The target is a bacterial ribosomal subunit interface protein: MHIEVSTDNTIQGAEDVRRTVTEVLESKLAPLASRITRIEAHISDENADKGGAADKRCVLEARVRGREPVVVRHNDETVRSAIIEAGNKLRAALDREIGKLDDRN

The starting binder is a nanobody: ELQLVESGGGLVQAGGSLTVSCAASGDISGIVIMGWSRQAPGKERELVAEIFSSGSWEYADTVKGRFTISRDNAKNTLYLQMNSLKPEDTAMYYCAASQTSGGYQQIKHWGQGTQVTVSG

Backbone model:
Amino acid sequence: MHIEVSTDNTIQGAEDVRRTVTEVLESKLAPLASRITRIEAHISDENADKGGAADKRCVLEARVRGREPVVVRHNDETVRSAIIEAGNKLRAALDREIGKLDDRN
Amino acid sequence: ELQLVESGGGLVQAGGSLTVSCAASGDISGIVIMGWSRQAPGKERELVAEIFSSGSWEYADTVKGRFTISRDNAKNTLYLQMNSLKPEDTAMYYCAASQTSGGYQQIKHWGQGTQVTVSG
């Protein structure tokens, strides 16, 4: 499972963010790792020039073997919380897609 | 330098349809997300729809089933087809794109906006 991470220029600590994304996704997606070829993570601050709660955004796009990509997104007050909850959403979406494939047997 | 130019806005009656376009030009490499946002007077800008480099898409709940986002890669043009328009869809519609350089840092670009006015 290959993970690519990008951050916009308003996000501090890009290396720490990349590490957090990798750790969170590897932990949450471990049971599905053989079914996933690639994940693209895009982290941004949607209201950096305005401020505001729940303005950190994490978009996760997963490429699954033999299926269309799965995309989820989540906004939260912190970068870490946005990543964690987007990871939860991605795991749930992948369980549904992969469950469909397994049910065809 | 990436440039985004919207067009196709105008006045339309409630229940009608309209398509807005966003032409991307200049340095179009590394675009990972394109989308539409809208802002009505006195309100915050809200996300309407996005399309990802993979071709996957997402819609705001308020427009699901009525709006369709699409992209013509040959023309580097993003479309938003708006059907069953309501007066509350009246807003300035902005094209946005997130572009990466080297795969790690992204810069968000905005167009100038195109006005959509829906009269009852």

The site lies mostly on the target's strands. It includes a hydrophobic patch at Val59 and Val71, acidic residues such as Asp8, Glu46 and Glu61, and several arginines. The nanobody's CDR1 rests on target His42, CDR2 covers the valines, and CDR3 pairs with the backbone of target Thr7. Numbering is sequential along each chain, with no antibody scheme.

All structures and binding outcomes here are computational predictions, not measurements.

## Candidate 1

What happens with S98R in CDR3?

Result: It ranks better and becomes the best design so far. Binder Ser98 has no stable partner, whereas the long, positive arginine forms salt bridges with target Asp8 and Glu46. These probably outweigh the lost packing between binder Ser54 and target Glu61.

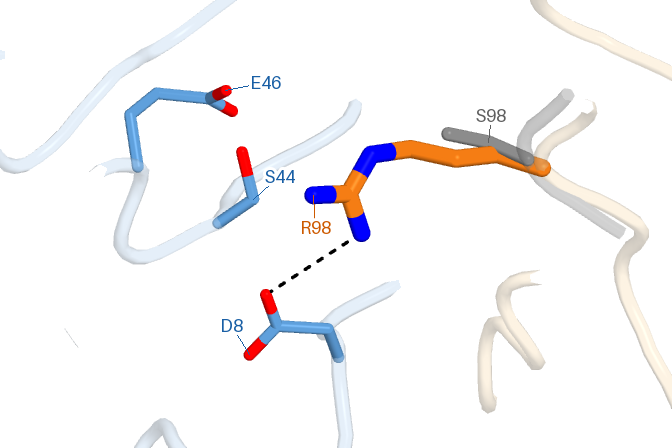
S98R, with the old side chain gray, the new one orange, and target Asp8, Ser44 and Glu46 blue. Here and below, any dashes link polar atoms that lie close in one sampled model; the text goes by what most predictions agree on, which may be fewer bonds.

## Candidate 2

How does R98H compare?

Result: Predicted affinity is far lower. The binder can no longer be placed reliably. Histidine is shorter and mostly neutral, so it probably cannot maintain arginine's bridges to target Asp8 and Glu46.

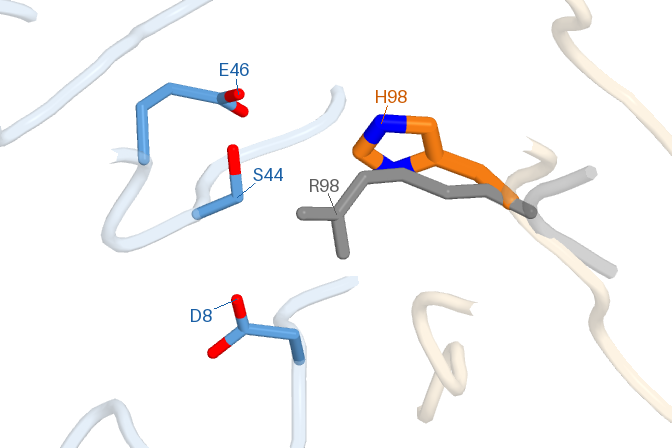
R98H beside target Asp8, Ser44 and Glu46.

## Candidate 3

What does adding bulk through S54I/G103W do?

Result: It brings a large predicted loss. Beforehand, binder Ser54 has a backbone hydrogen bond with target Glu61 and touches Pro69, while binder Gly103 just grazes target Val5. No dependable complex emerges afterwards. Crowding or altered loop shape is plausible, but neither replacement can be singled out.

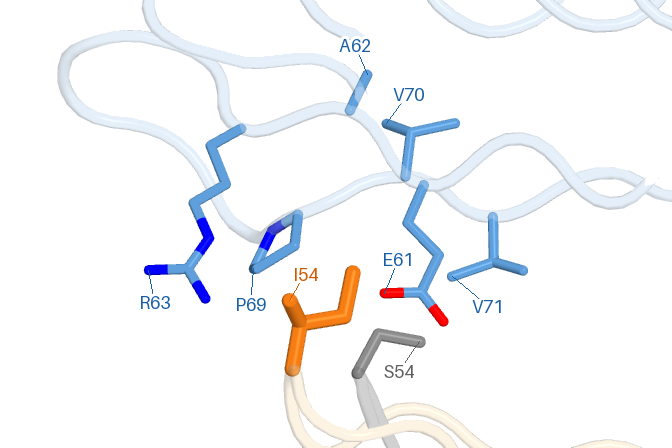
S54I near target Glu61, Arg63 and Pro69.

## Candidate 4

How does F52D/Y104S fare?

Result: It ranks far worse. Binder Phe52 normally covers target Val59 and Val71, and binder Tyr104 pairs with the target backbone at Thr7 while leaning on Arg18. The variant's own contacts are uncertain. A charged aspartate should suit the valines poorly, though either replacement could contribute.

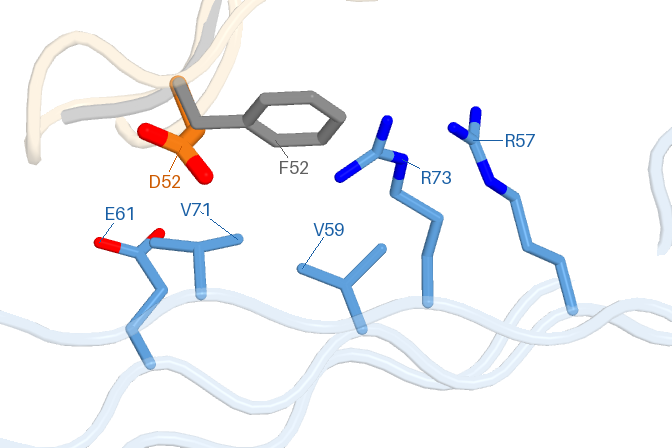
F52D laid onto the earlier design's pose, near target Val59 and Val71.

## Candidate 5

What follows from Q106S, a shorter polar side chain?

Result: Predicted affinity drops steeply. Binder Gln106 hydrogen-bonds to the target backbone at Ser6 and Ile43, pairs its main chain with Thr7, and lies against Asp8. With serine, the binding arrangement is unresolved, probably because it cannot reach both strands.

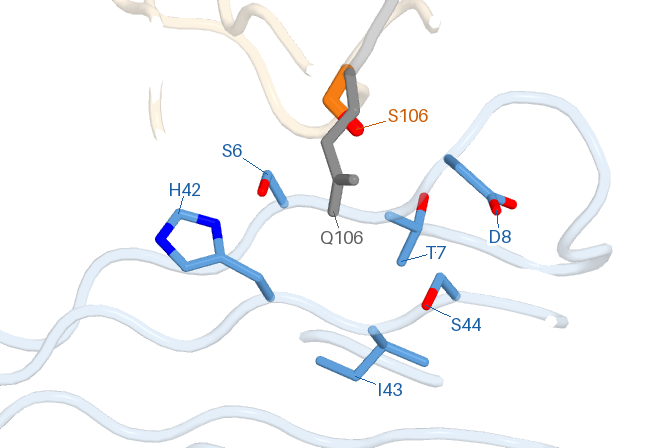
Q106S among target Ser6, Thr7, Asp8 and Ile43.

## Candidate 6

Where does E50Q/S53H rank?

Result: Far below the best design so far. Binder Glu50 ordinarily forms a salt bridge with target Arg57, and binder Ser53 hydrogen-bonds to target Glu61. Glutamine removes the charge and histidine needs more room, so either might explain why no convincing complex is found.

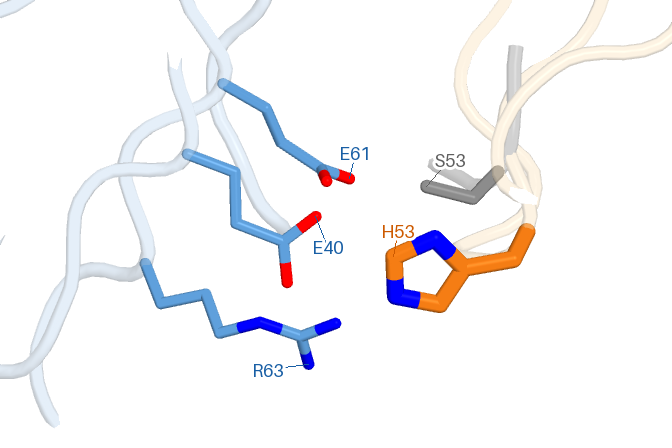
S53H near target Glu40, Glu61 and Arg63.

## Candidate 7

What does F52R do on its own?

Result: The predicted loss is large. Binder Phe52 lies against target Val59 and Val71, but the arginine variant has no trustworthy placement. This patch seems to prefer a nonpolar partner, and nearby target Arg57 and Arg73 may also repel the new charge.

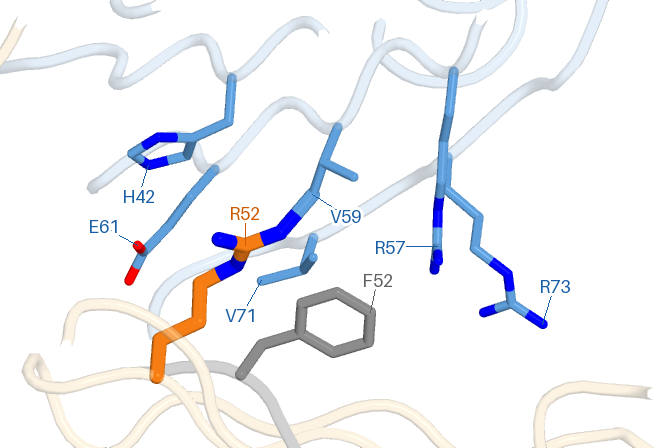
F52R with target Arg57, Val59, Val71 and Arg73.

## Candidate 8

How does S54Y/S56A in CDR2 fare?

Result: It gives a predicted gain, and both replacements carry forward. Binder Tyr54 retains serine's contacts with target Glu61 and Pro69, adds a hydrogen bond to Arg38, and spreads over Glu40, Ala62 and Arg63. Binder Ala56 still touches target Val71 and now also meets Glu61 and Pro69.

Binder Ser53, Gly55 and Ala56 gain backbone hydrogen bonds with target Glu61, although Ser53's earlier bond to it disappears, as does the salt bridge from binder Glu58 to target Arg73. The loop appears to sit more snugly, but neither replacement alone can take the credit.

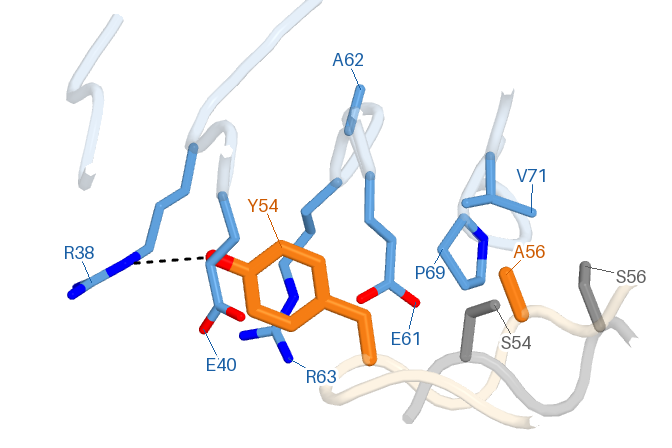
S54Y/S56A with target Arg38, Glu61, Arg63, Pro69 and Val71.

## Candidate 9

What is the effect of T100S, which removes a methyl group?

Result: The design ranks much worse. Binder Thr100 only brushes target Ser6, and serine makes no lasting contact. Further along, binder Gln105 loses target Asn9, and binder Gln106 loses its bonds to the target backbone at Ser6 and Ile43. Threonine may therefore help hold CDR3 in shape.

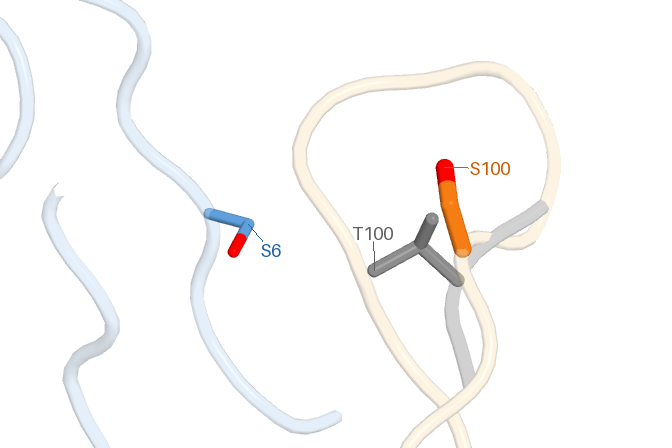
T100S beside target Ser6.

## Candidate 10

How does E50D/R98Y compare?

Result: Predicted affinity is much lower. Binder Glu50 bridges to target Arg57 and Arg73, and binder Arg98 to target Asp8 and Glu46. Aspartate shortens the first side chain and tyrosine removes the second's charge. Either could disrupt those pairings, though the variant's structure is too uncertain to tell.

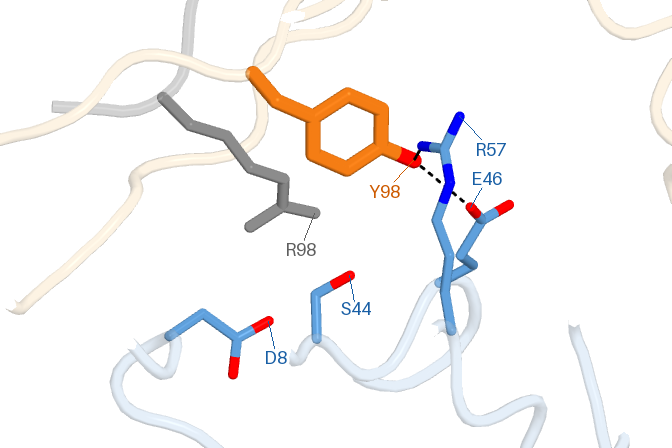
R98Y near target Asp8, Glu46 and Arg57.

## Candidate 11

What happens with V32Y/R98E?

Result: It ranks far worse. No reliable binding geometry remains. Glutamate at binder position 98 would likely repel target Asp8 and Glu46, which arginine attracts. Enlarging binder Val32, which rests on target His42, has an effect that cannot be separated out.

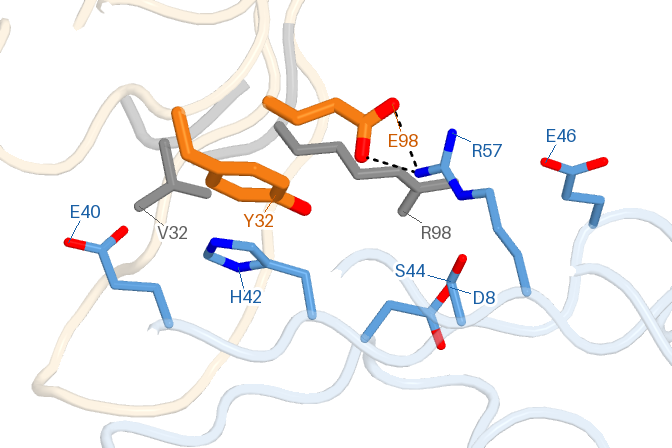
V32Y/R98E with target Asp8, His42 and Glu46.

## Candidate 12

Where does Y54S/E58D rank?

Result: About level, so the best design so far stays. Binder Ser54 gives up much of tyrosine's packing and its bond to target Arg38, but adds a hydrogen bond to Glu61. Binder Asp58 loses glutamate's contact with target Val71 and forms a salt bridge with Arg73, while binder Glu50 loses its bridge to that arginine. Binder Ser53 also rearranges its hydrogen bonds. These changes may cancel, or tyrosine's extra contacts may be worth little.

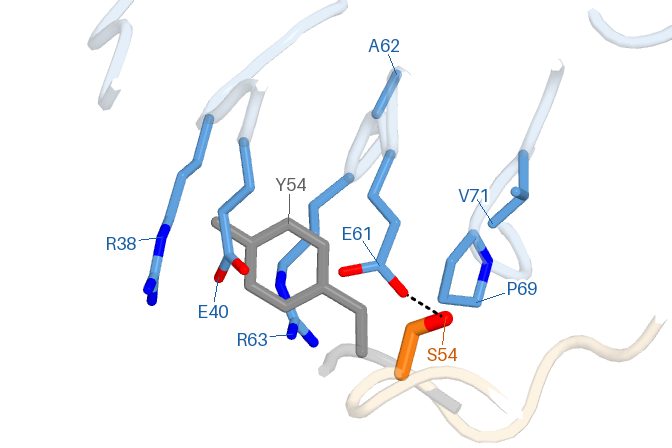
Y54S near target Arg38, Glu61 and Pro69.

## Candidate 13

What does I33V/R98Y do?

Result: It causes a large predicted loss. Valine trims binder Ile33, which touches target His42, and tyrosine cannot form binder Arg98's salt bridges. The new contacts are unknown, but the R98H outcome makes losing arginine the likelier cause.

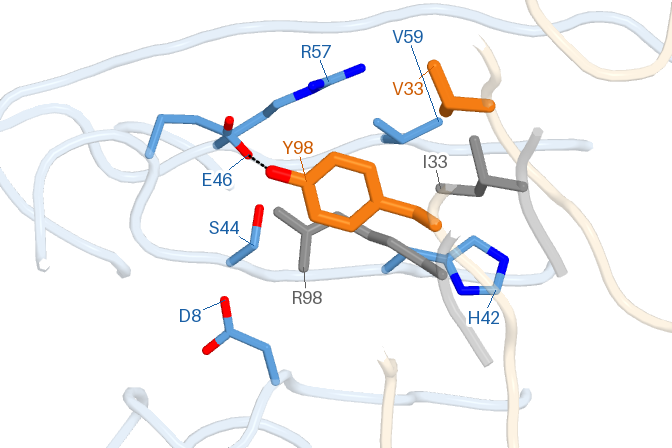
I33V/R98Y with target Asp8, His42 and Glu46.

## Candidate 14

How does F52Y/R98D fare?

Result: Predicted affinity falls sharply. The variant has no clear seat on the target. Aspartate reverses the binder charge facing target Asp8 and Glu46, which could suffice. Whether binder Phe52 tolerates a hydroxyl where it meets target Val59, Glu61 and Val71 remains open.

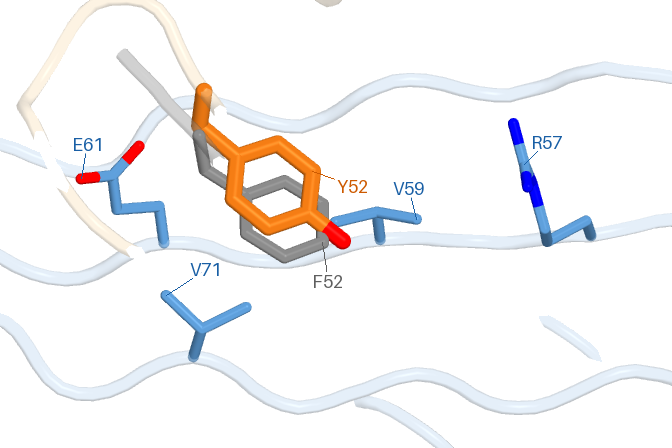
F52Y beside target Val59, Glu61 and Val71.

## Candidate 15

What follows from Y54R?

Result: It ranks much worse. Binder Arg54 still touches target Glu61 and Arg63, but loses tyrosine's hydrogen bonds and brings positive charge close to target Arg38 and Arg63. Binder Ser53 and Gly55 lose their backbone bonds with target Glu61, suggesting that repulsion unsettles the loop.

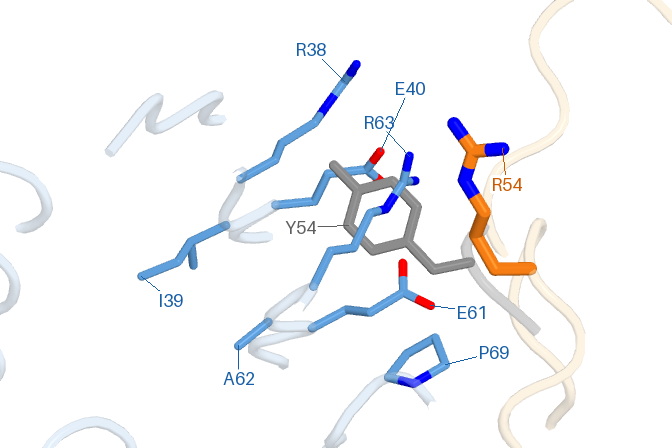
Y54R among target Arg38, Glu61 and Arg63.

## Candidate 16

What happens with Y54L/Y104N?

Result: The predicted gain is large, and both replacements are kept. Binder Leu54 gives up tyrosine's contacts with target Arg38 and Ala62, but still nestles against Glu40, Glu61, Arg63 and Pro69 and retains the backbone bond with Glu61. Binder Asn104 pairs with the backbone of target Thr7 just as tyrosine does. The contacts do not explain the gain, and neither replacement is tested alone.

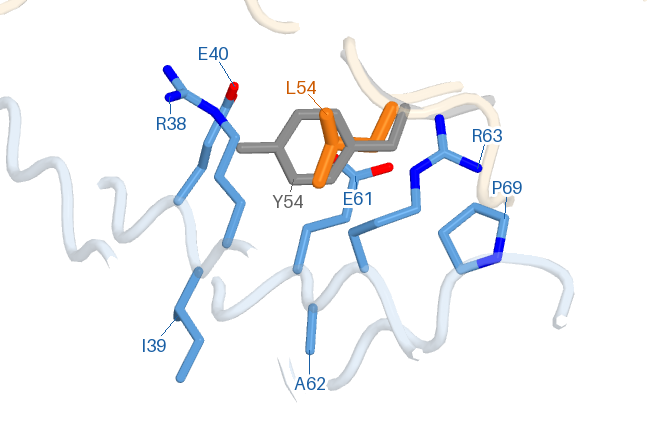
Y54L with target Glu40, Glu61, Arg63 and Pro69.

## The overall best design

Candidate 16 is the best overall. It carries S54L/S56A/S98R/Y104N and ranks far better than the start.

Its sequence is: ELQLVESGGGLVQAGGSLTVSCAASGDISGIVIMGWSRQAPGKERELVAEIFSLGAWEYADTVKGRFTISRDNAKNTLYLQMNSLKPEDTAMYYCAARQTSGGNQQIKHWGQGTQVTVSG

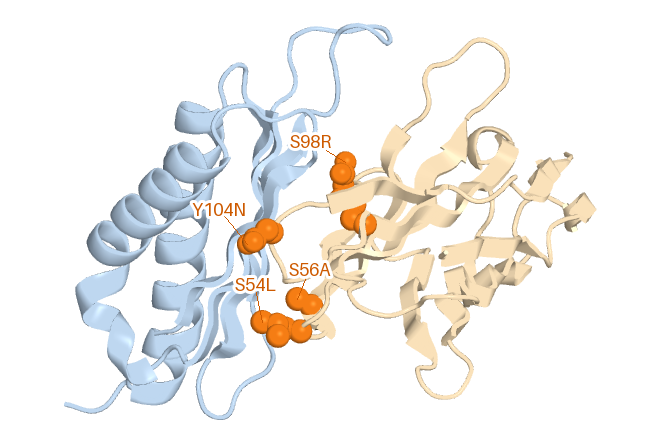
The final complex, with the target pale blue, the binder pale orange, and side chains that differ from the start as orange spheres.

## What this target wants

In the binder's CDR3, the predictions favor arginine at 98, facing target Asp8 and Glu46, and glutamine at 106, reaching the target backbone at Ser6 and Ile43. They prefer threonine to serine at binder position 100 despite its minimal contact. Binder position 104 pairs through its backbone and needs no aromatic ring.

In CDR2, they favor binder Phe52 over the target's valines and an uncharged residue at 54, best as leucine alongside Ala56 and Asn104, with the loop hydrogen-bonded to target Glu61. The best design also keeps binder Glu50 opposite target Arg57 and Arg73, and hydrophobic binder Val32 and Ile33 on target His42, though none of these three is tested alone.

The predictions argue against replacing binder Arg98, shortening Gln106, putting a charge at 52, or placing arginine at 54 beside the target's own arginines.